# Pairing an antibody loop with a DUF397 strand

An exposed β-strand poses a double chemical problem: its backbone needs hydrogen-bond partners, while its side chains need neighbours of suitable shape and polarity. Here the strand belonged to a bacterial DUF397 domain-containing protein, and the binder was an antibody Fv. All the structures and binding outcomes were computed, and none was measured.

Target: MADHKHNHSADEVKTATIAETDNFMIWTAEDGEGETTYNLELGNVTLHFFKEEWDEFLKLVRSIKK

Starting Fv: VH: QVQLQESGPGLVKPSETLSLTCTVSGGSKMRRNMYFGWIRQPPGKGLEWIGSIQVGGSTYYNPSLKSRVTISVDTSKNQFSLKMNSMTAADTAVYYCARILIEIFLGSGGLISMYFAYWGQGTLVTVSS VL: QSALTQPPSVSGAPGQRVAISCTGSSANIGSGIVIHWYQQLPRTAPKLLIYGGIFRASGVPDRFSGSQSGTSASLVITGLQPEDEADYFCQSYDSSTGRYVFGTGTKVTVL

Backbone model:
Amino acid sequence: MADHKHNHSADEVKTATIAETDNFMIWTAEDGEGETTYNLELGNVTLHFFKEEWDEFLKLVRSIKK
Amino acid sequence: QVQLQESGPGLVKPSETLSLTCTVSGGSKMRRNMYFGWIRQPPGKGLEWIGSIQVGGSTYYNPSLKSRVTISVDTSKNQFSLKMNSMTAADTAVYYCARILIEIFLGSGGLISMYFAYWGQGTLVTVSS
Amino acid sequence: QSALTQPPSVSGAPGQRVAISCTGSSANIGSGIVIHWYQQLPRTAPKLLIYGGIFRASGVPDRFSGSQSGTSASLVITGLQPEDEADYFCQSYDSSTGRYVFGTGTKVTVL
């Protein structure tokens, strides 16, 4: 699991964990220009999304039929 | 969390074969599609990538070391190994094993990169007659 | 030349800013190459410092930052501290060949 311990108000880059399971994690990084990346950690790989790709990914996930 | 430890002989005679093993612990068991690598550093000098292995997949080698290097994995033991033939004094170095992680940047054309996220402590291998 | 080139050394007084460049050739730094950075304290293993060009590894102070432009990358240390005295290496990965390339290394000296 890659660590994302940065959560400090004085940084140009703000990070936050927004979801977590035993093995997976989603965290965000927001730079001083307001650009947010959504970072999906899946163990061996981290996928980095900008907002547009992230929103599309969420639409896809919400469409999974049970 | 993930810990890596190198083991093997610290002294090798010229022309002989180096064999090192890296034991991976403190995390999930070694599984398909995990990546690991070997790096070396001659005393007082820079880092040189030796090779990497994808568990259950391909092995990649630094072209400058040609075919005298073999990397293998034993998932039942959570170990991967380095074998380097025809050792010379120029091969004297600290040898590191490492866990490699993957990044994919969506929205940048699917750019892929890899980096050495966790390192062993290193083991000095001296080649001396 | 296929190596990533770094200055051999840089120095600064405590509290100052230093920058470490990492420059590639067109053969090994194509468009979109991402650079990672490692810190190696004396007589220790390298440790991940910056990955993905700009992300700090766990426990890395925010006085360390990375940036990239063209065939060049930079590691900047602001507010230089005595414990920052170390060797620093950049690294690239070429997905078409599966090759990893380290920079030549930079020794940072704190005066």

H: and L: mark the binder's heavy and light chains, numbered sequentially, and target residues have no prefix. Initially, CDR-H3 paired backbone to backbone with Asn44, Thr46 and His48, while L:Phe55 lay against Trp27 and His48. Each round was compared with the best design so far, the reference.

## Round 1

Serine in place of H:Leu106, with arginine in place of L:Ser58, gave a prediction of impaired binding. The leucine had bonded to the His48 backbone and touched Phe49, while L:Ser58 had no steady contact. The variant could not be placed reliably, so lost nonpolar contact was only a possible cause.

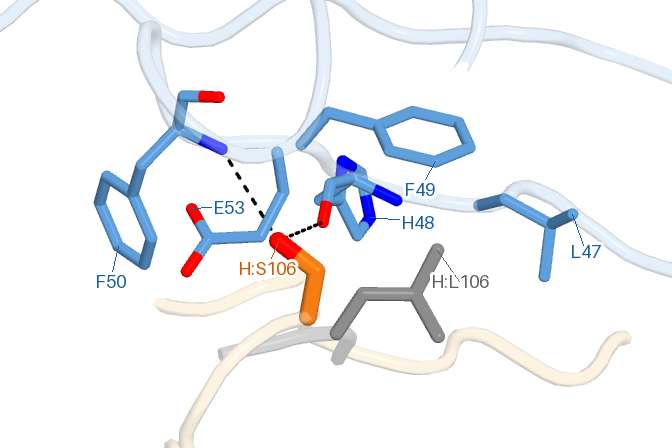
Serine in place of H:Leu106 near Leu47, His48, Phe49, Phe50 and Glu53, with the old side chain gray, the new orange and the target blue. Here and below, any dashes link polar atoms that lie close in one sampled model; the discussion ignores those that don't recur across predictions.

## Round 2

I called isoleucine in place of H:Leu106, with lysine in place of L:Ile54, a large predicted winner. Isoleucine kept the backbone bond and extended its packing from Phe49 to His48 and Glu53. Lysine formed a salt bridge with Asp31 from a previously idle position. Either could have helped, and both entered the reference.

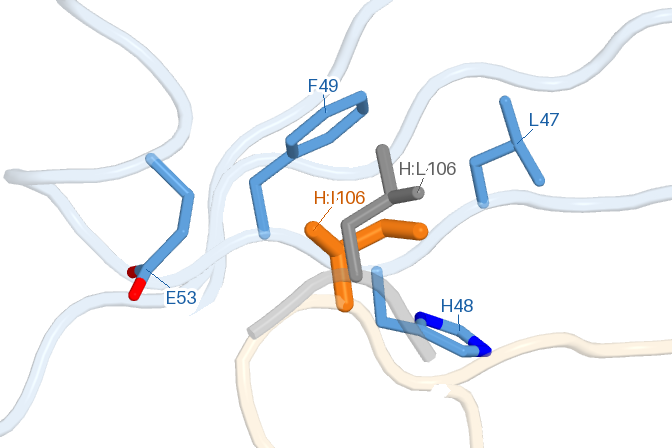
Isoleucine in place of H:Leu106, with Leu47, His48, Phe49 and Glu53.

## Round 3

The bottom line on leucine in place of H:Asn33, tryptophan in place of H:Ile102 and histidine in place of H:Gly107 was poorer predicted binding. Tryptophan preserved strand pairing and added packing against Asn44, and histidine engaged His48 and Phe50. However, position 33 lost its backbone hydrogen bond to Asn44, which may have outweighed those additions.

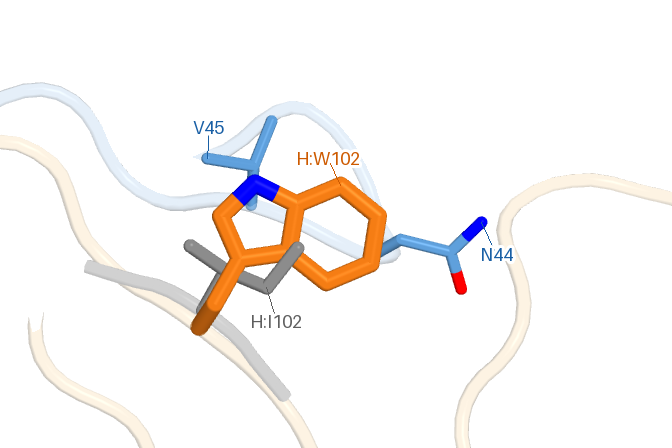
Tryptophan in place of H:Ile102, with Asn44 and Val45.

## Round 4

Aspartate in place of H:Tyr35, tyrosine in place of H:Glu103 and glutamate in place of H:Ser108 sharply reduced modelled binding. The original glutamate had hydrogen-bonded to His48, and the other positions had grazed Asn44 and Phe50. No dependable pose emerged to explain the drop.

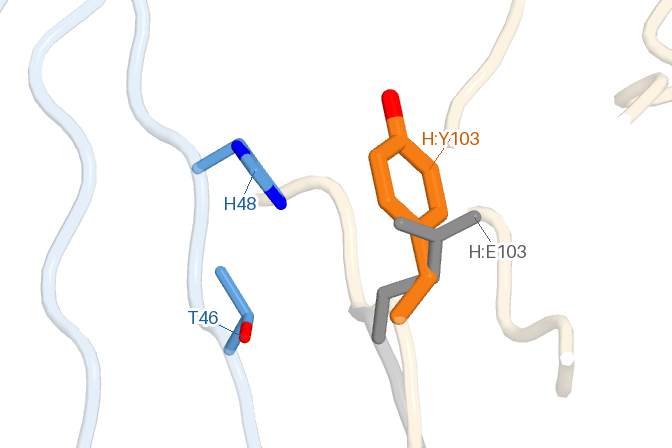
Tyrosine in place of H:Glu103, with Thr46 and His48.

## Round 5

Tryptophan in place of H:Tyr35, aspartate in place of H:Glu103 and lysine in place of H:Ile106 were expected to finish behind the reference. Tryptophan found no steady contact, and aspartate retained the His48 hydrogen bond. Lysine kept the backbone bond and Phe49 contact but stopped packing against His48 and Glu53, suggesting a poorer fit than compact isoleucine.

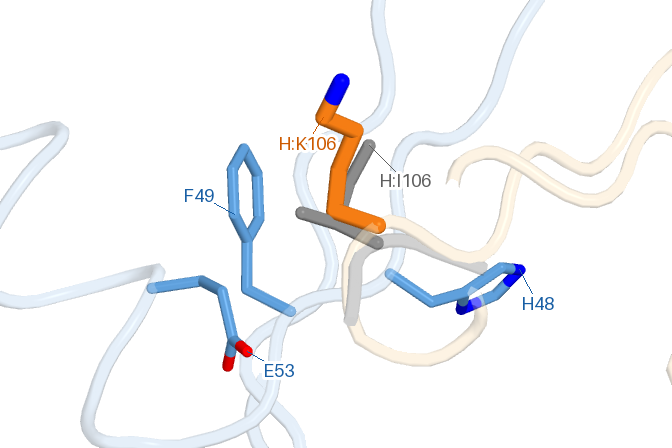
Lysine in place of H:Ile106, with His48, Phe49 and Glu53.

## Round 6

For glutamate in place of H:Met34, leucine in place of H:Ser108 and phenylalanine in place of L:Tyr100, the predicted call was enhanced binding. Leucine rested against Phe50, which serine had only brushed, making hydrophobic burial a plausible cause. The other replacements changed no contacts, although H:Arg99 lost its hydrogen bond to Asn44. All three were carried forward.

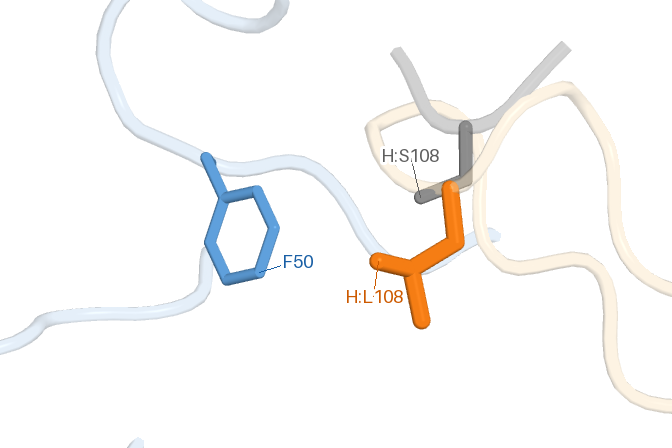
Leucine in place of H:Ser108, with Phe50.

## Round 7

Glycine in place of H:Arg31, leucine in place of H:Glu103 and isoleucine in place of L:Val34 improved computed binding. Only position 103 contacted the target, trading its His48 hydrogen bond and packing for contact with Thr46, whose methyl group could suit leucine. The pose shifted and L:Lys54 lost its salt bridge, so the cause was uncertain. All three joined the reference.

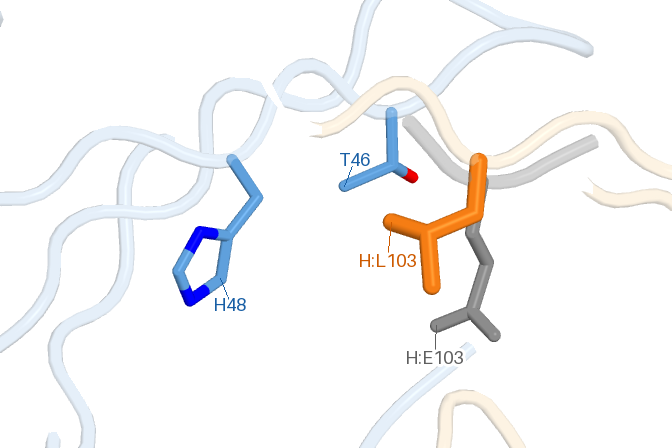
Leucine in place of H:Glu103, with Thr46 and His48.

## Round 8

I called alanine in place of H:Ile104, serine in place of H:Gly107 and serine in place of L:Arg56 a heavy predicted loser. Alanine maintained strand pairing but no longer reached Val45 and Leu47, probably leaving hydrophobic surface uncovered. New hydrogen bonds from H:Ser107 to Glu53 and the Phe50 backbone did not compensate. Position 56 lost only faint contacts.

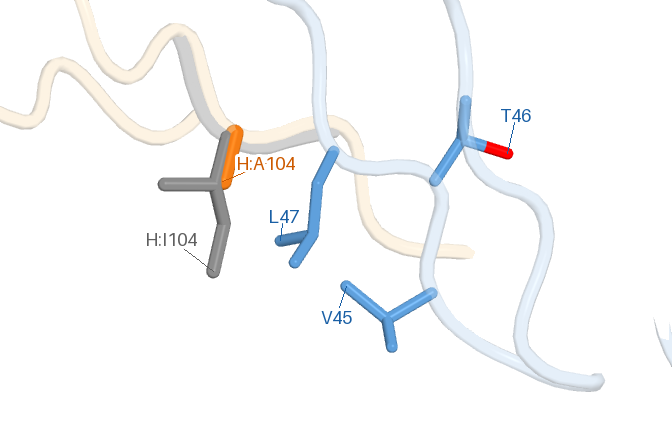
Alanine in place of H:Ile104, with Val45, Thr46 and Leu47.

## Round 9

With asparagine in place of H:Glu34, alanine in place of H:Leu101 and leucine in place of H:Phe105, the bottom line was much poorer predicted binding. Position 34 still skimmed Asn44, but alanine largely withdrew from it and H:Asn33 lost its bond there. Leucine still met His48, though without a ring to lay against the imidazole.

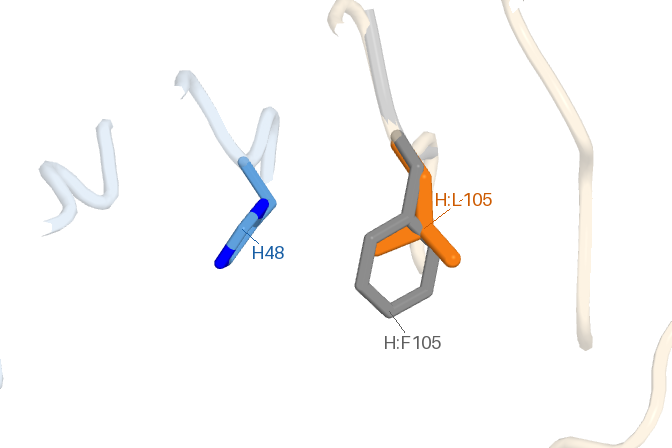
Leucine in place of H:Phe105, with His48.

## Round 10

Serine in place of H:Asn33, leucine in place of H:Ile102 and asparagine in place of H:Leu103 reduced modelled binding. Position 102 kept its contacts, but serine lost the Asn44 bond and asparagine left Thr46 to hydrogen-bond with His48. The H:Arg99 bond and L:Lys54 salt bridge returned, so these polar contacts apparently could not offset the losses.

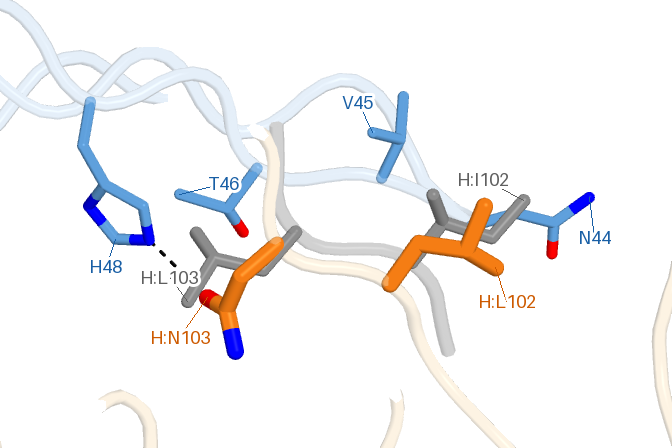
Leucine in place of H:Ile102 and asparagine in place of H:Leu103, with Asn44, Val45, Thr46 and His48.

## Round 11

Leucine in place of H:Phe105, phenylalanine in place of H:Tyr115 and tyrosine in place of L:Arg56 were expected to fall far behind the reference. The new tyrosine hydrogen-bonded to Asn7, position 115 remained uninvolved, and L:Lys54 lost its contact with Val13. Leucine again touched His48. The repeated drop hinted that the ring at 105 mattered, without isolating it.

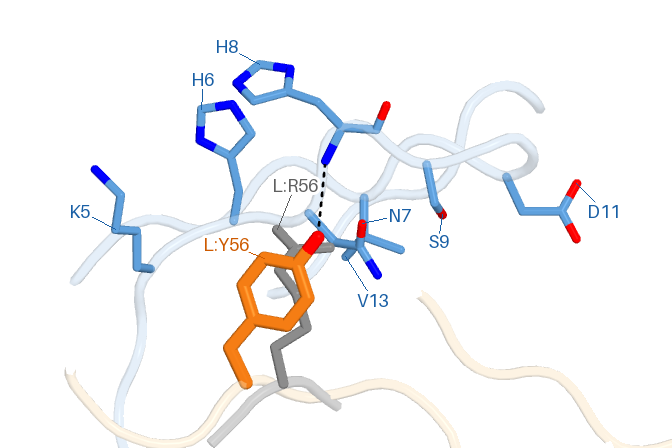
Tyrosine in place of L:Arg56, with target residues including Asn7, Ser9 and Val13.

## Round 12

For phenylalanine in place of H:Leu101 and histidine in place of L:Tyr51, the predicted call was essentially unchanged binding. Phenylalanine kept Asn44 and also reached Met1, while histidine loosened the framework's contact with Ala2. The effects may have cancelled or both been small, and the reference stayed.

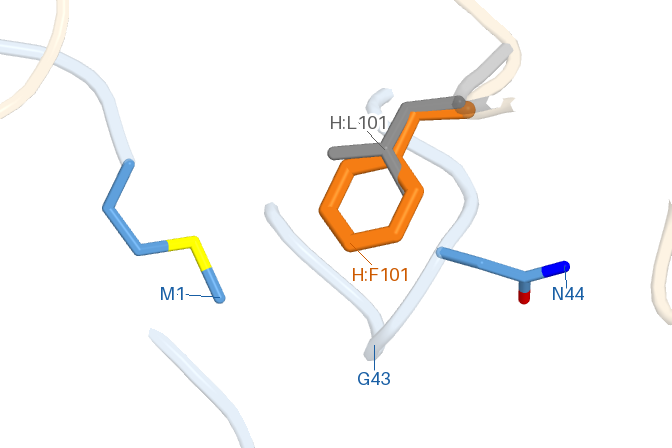
Phenylalanine in place of H:Leu101, with Met1, Gly43 and Asn44.

## Round 13

Asparagine in place of H:Phe105, tyrosine in place of H:Gly107 and leucine in place of L:Tyr51 severely impaired computed binding. The original residues had lain against His48, close to Phe50 and Glu53, and against Ala2, respectively. Lost rings or crowding at 107 might have been responsible, but there was no trustworthy pose to check.

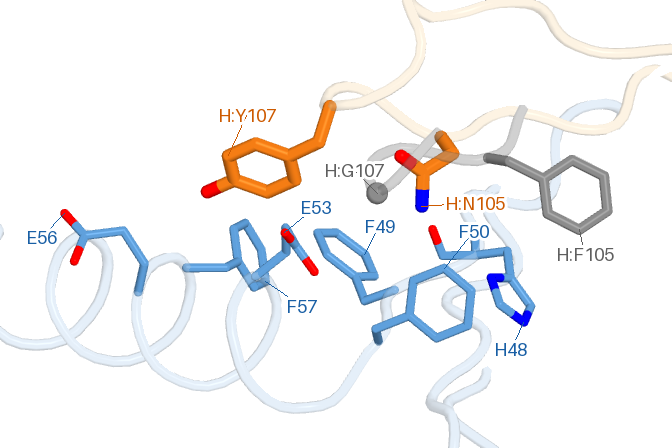
Tyrosine in place of H:Gly107 and asparagine in place of H:Phe105, laid onto the reference pose near His48, Phe49, Phe50 and Glu53.

## Round 14

I called isoleucine in place of H:Leu101, with leucine in place of H:Ile104, a loser by a wide predicted margin. Position 101 moved from Asn44 to Val45, while 104 lost Val45 but kept Leu47 and its backbone bonds. L:Tyr51 gained contact with Trp27. Since both replacements were isomers, branching seemed to matter beyond hydrophobicity.

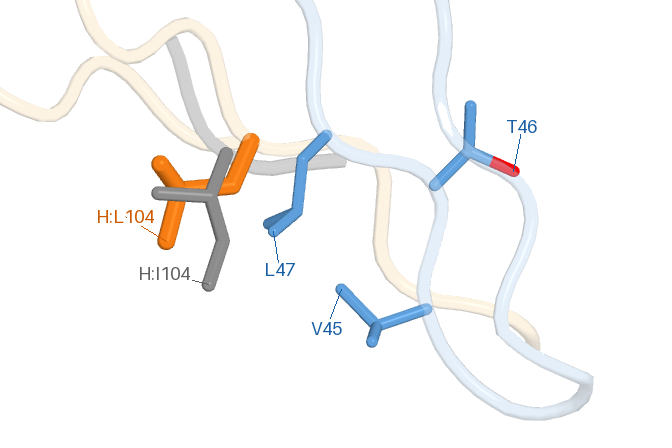
Leucine in place of H:Ile104, with Val45, Thr46 and Leu47.

## Round 15

The bottom line on leucine in place of H:Asn33 and leucine in place of L:Phe55 was weaker predicted binding. This time position 33 kept its backbone bond to Asn44. The phenylalanine had spanned Val13, Trp27, Ala29 and His48, whereas leucine reached only Trp27, and L:Lys54 also left Val13. The patch probably favored a broad ring.

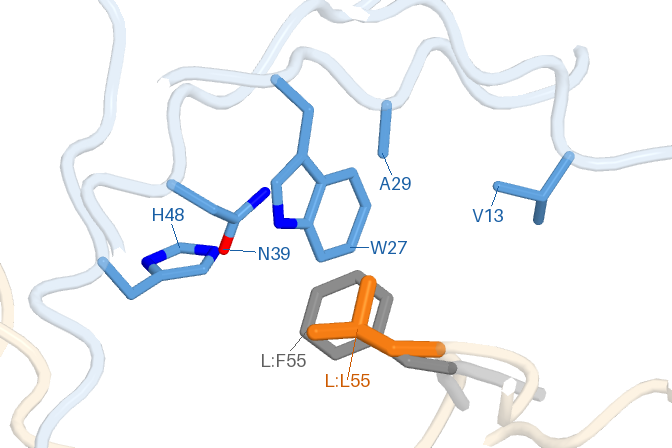
Leucine in place of L:Phe55, with Val13, Trp27, Ala29, Asn39 and His48.

## Round 16

Glutamate in place of H:Leu103, leucine in place of H:Ile106 and alanine in place of L:Lys54 reduced modelled binding. Glutamate regained the His48 hydrogen bond but abandoned Thr46. Leucine kept its backbone bond and Phe49 while releasing Leu47, His48 and Glu53, and alanine fell short of Val13. Thinner packing was a likely explanation.

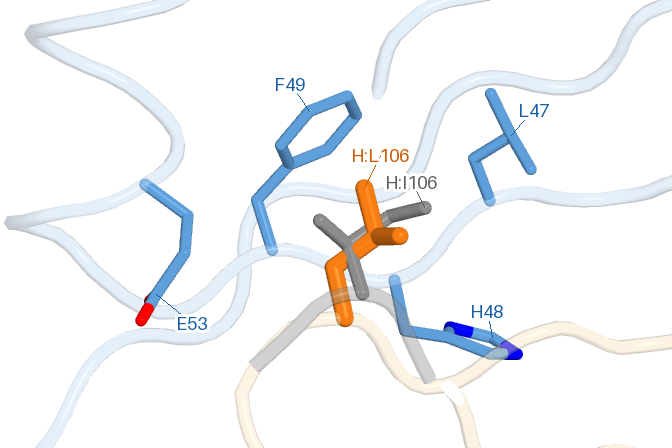
Leucine in place of H:Ile106, with Leu47, His48, Phe49 and Glu53.

## What the target asked of a binder

The best design came from round 7 and combined the replacements of rounds 2, 6 and 7. It had a confidently modelled interface and was predicted to bind far better than the starting Fv.

Final Fv: VH: QVQLQESGPGLVKPSETLSLTCTVSGGSKMGRNEYFGWIRQPPGKGLEWIGSIQVGGSTYYNPSLKSRVTISVDTSKNQFSLKMNSMTAADTAVYYCARILILIFIGLGGLISMYFAYWGQGTLVTVSS VL: QSALTQPPSVSGAPGQRVAISCTGSSANIGSGIIIHWYQQLPRTAPKLLIYGGKFRASGVPDRFSGSQSGTSASLVITGLQPEDEADYFCQSYDSSTGRFVFGTGTKVTVL

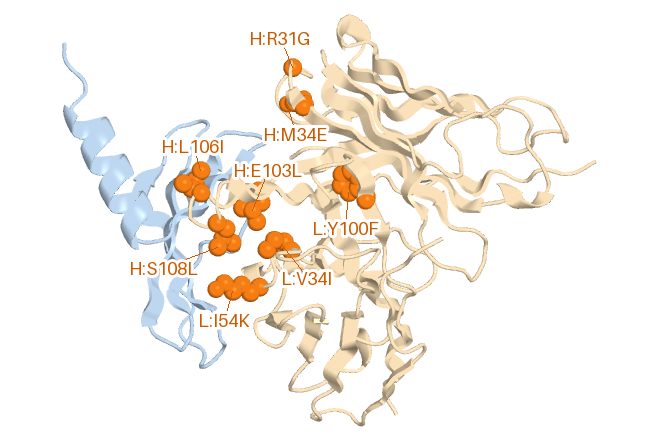
The final complex, with the target pale blue, the binder pale orange and side chains differing from the start as orange spheres.

Because replacements came in groups, each preference remained an inference. The predictions favored backbone pairing with Asn44, Thr46 and His48 through H:Ile102, H:Ile104 and H:Ile106, whose β-branched side chains suited a strand and covered Val45, Leu47 and Phe49. They favored H:Leu103 against Thr46, H:Leu108 against Phe50, and aromatic rings at H:Phe105 beside His48 and L:Phe55 over the Trp27 patch. Asn44 was best served by H:Asn33 and by leucine or phenylalanine at heavy position 101, while L:Lys54 supplied reach to Val13.

The predictions argued against shrinking these side chains, assuming leucine and isoleucine were interchangeable, enlarging H:Gly107, or giving up close packing for extra hydrogen bonds.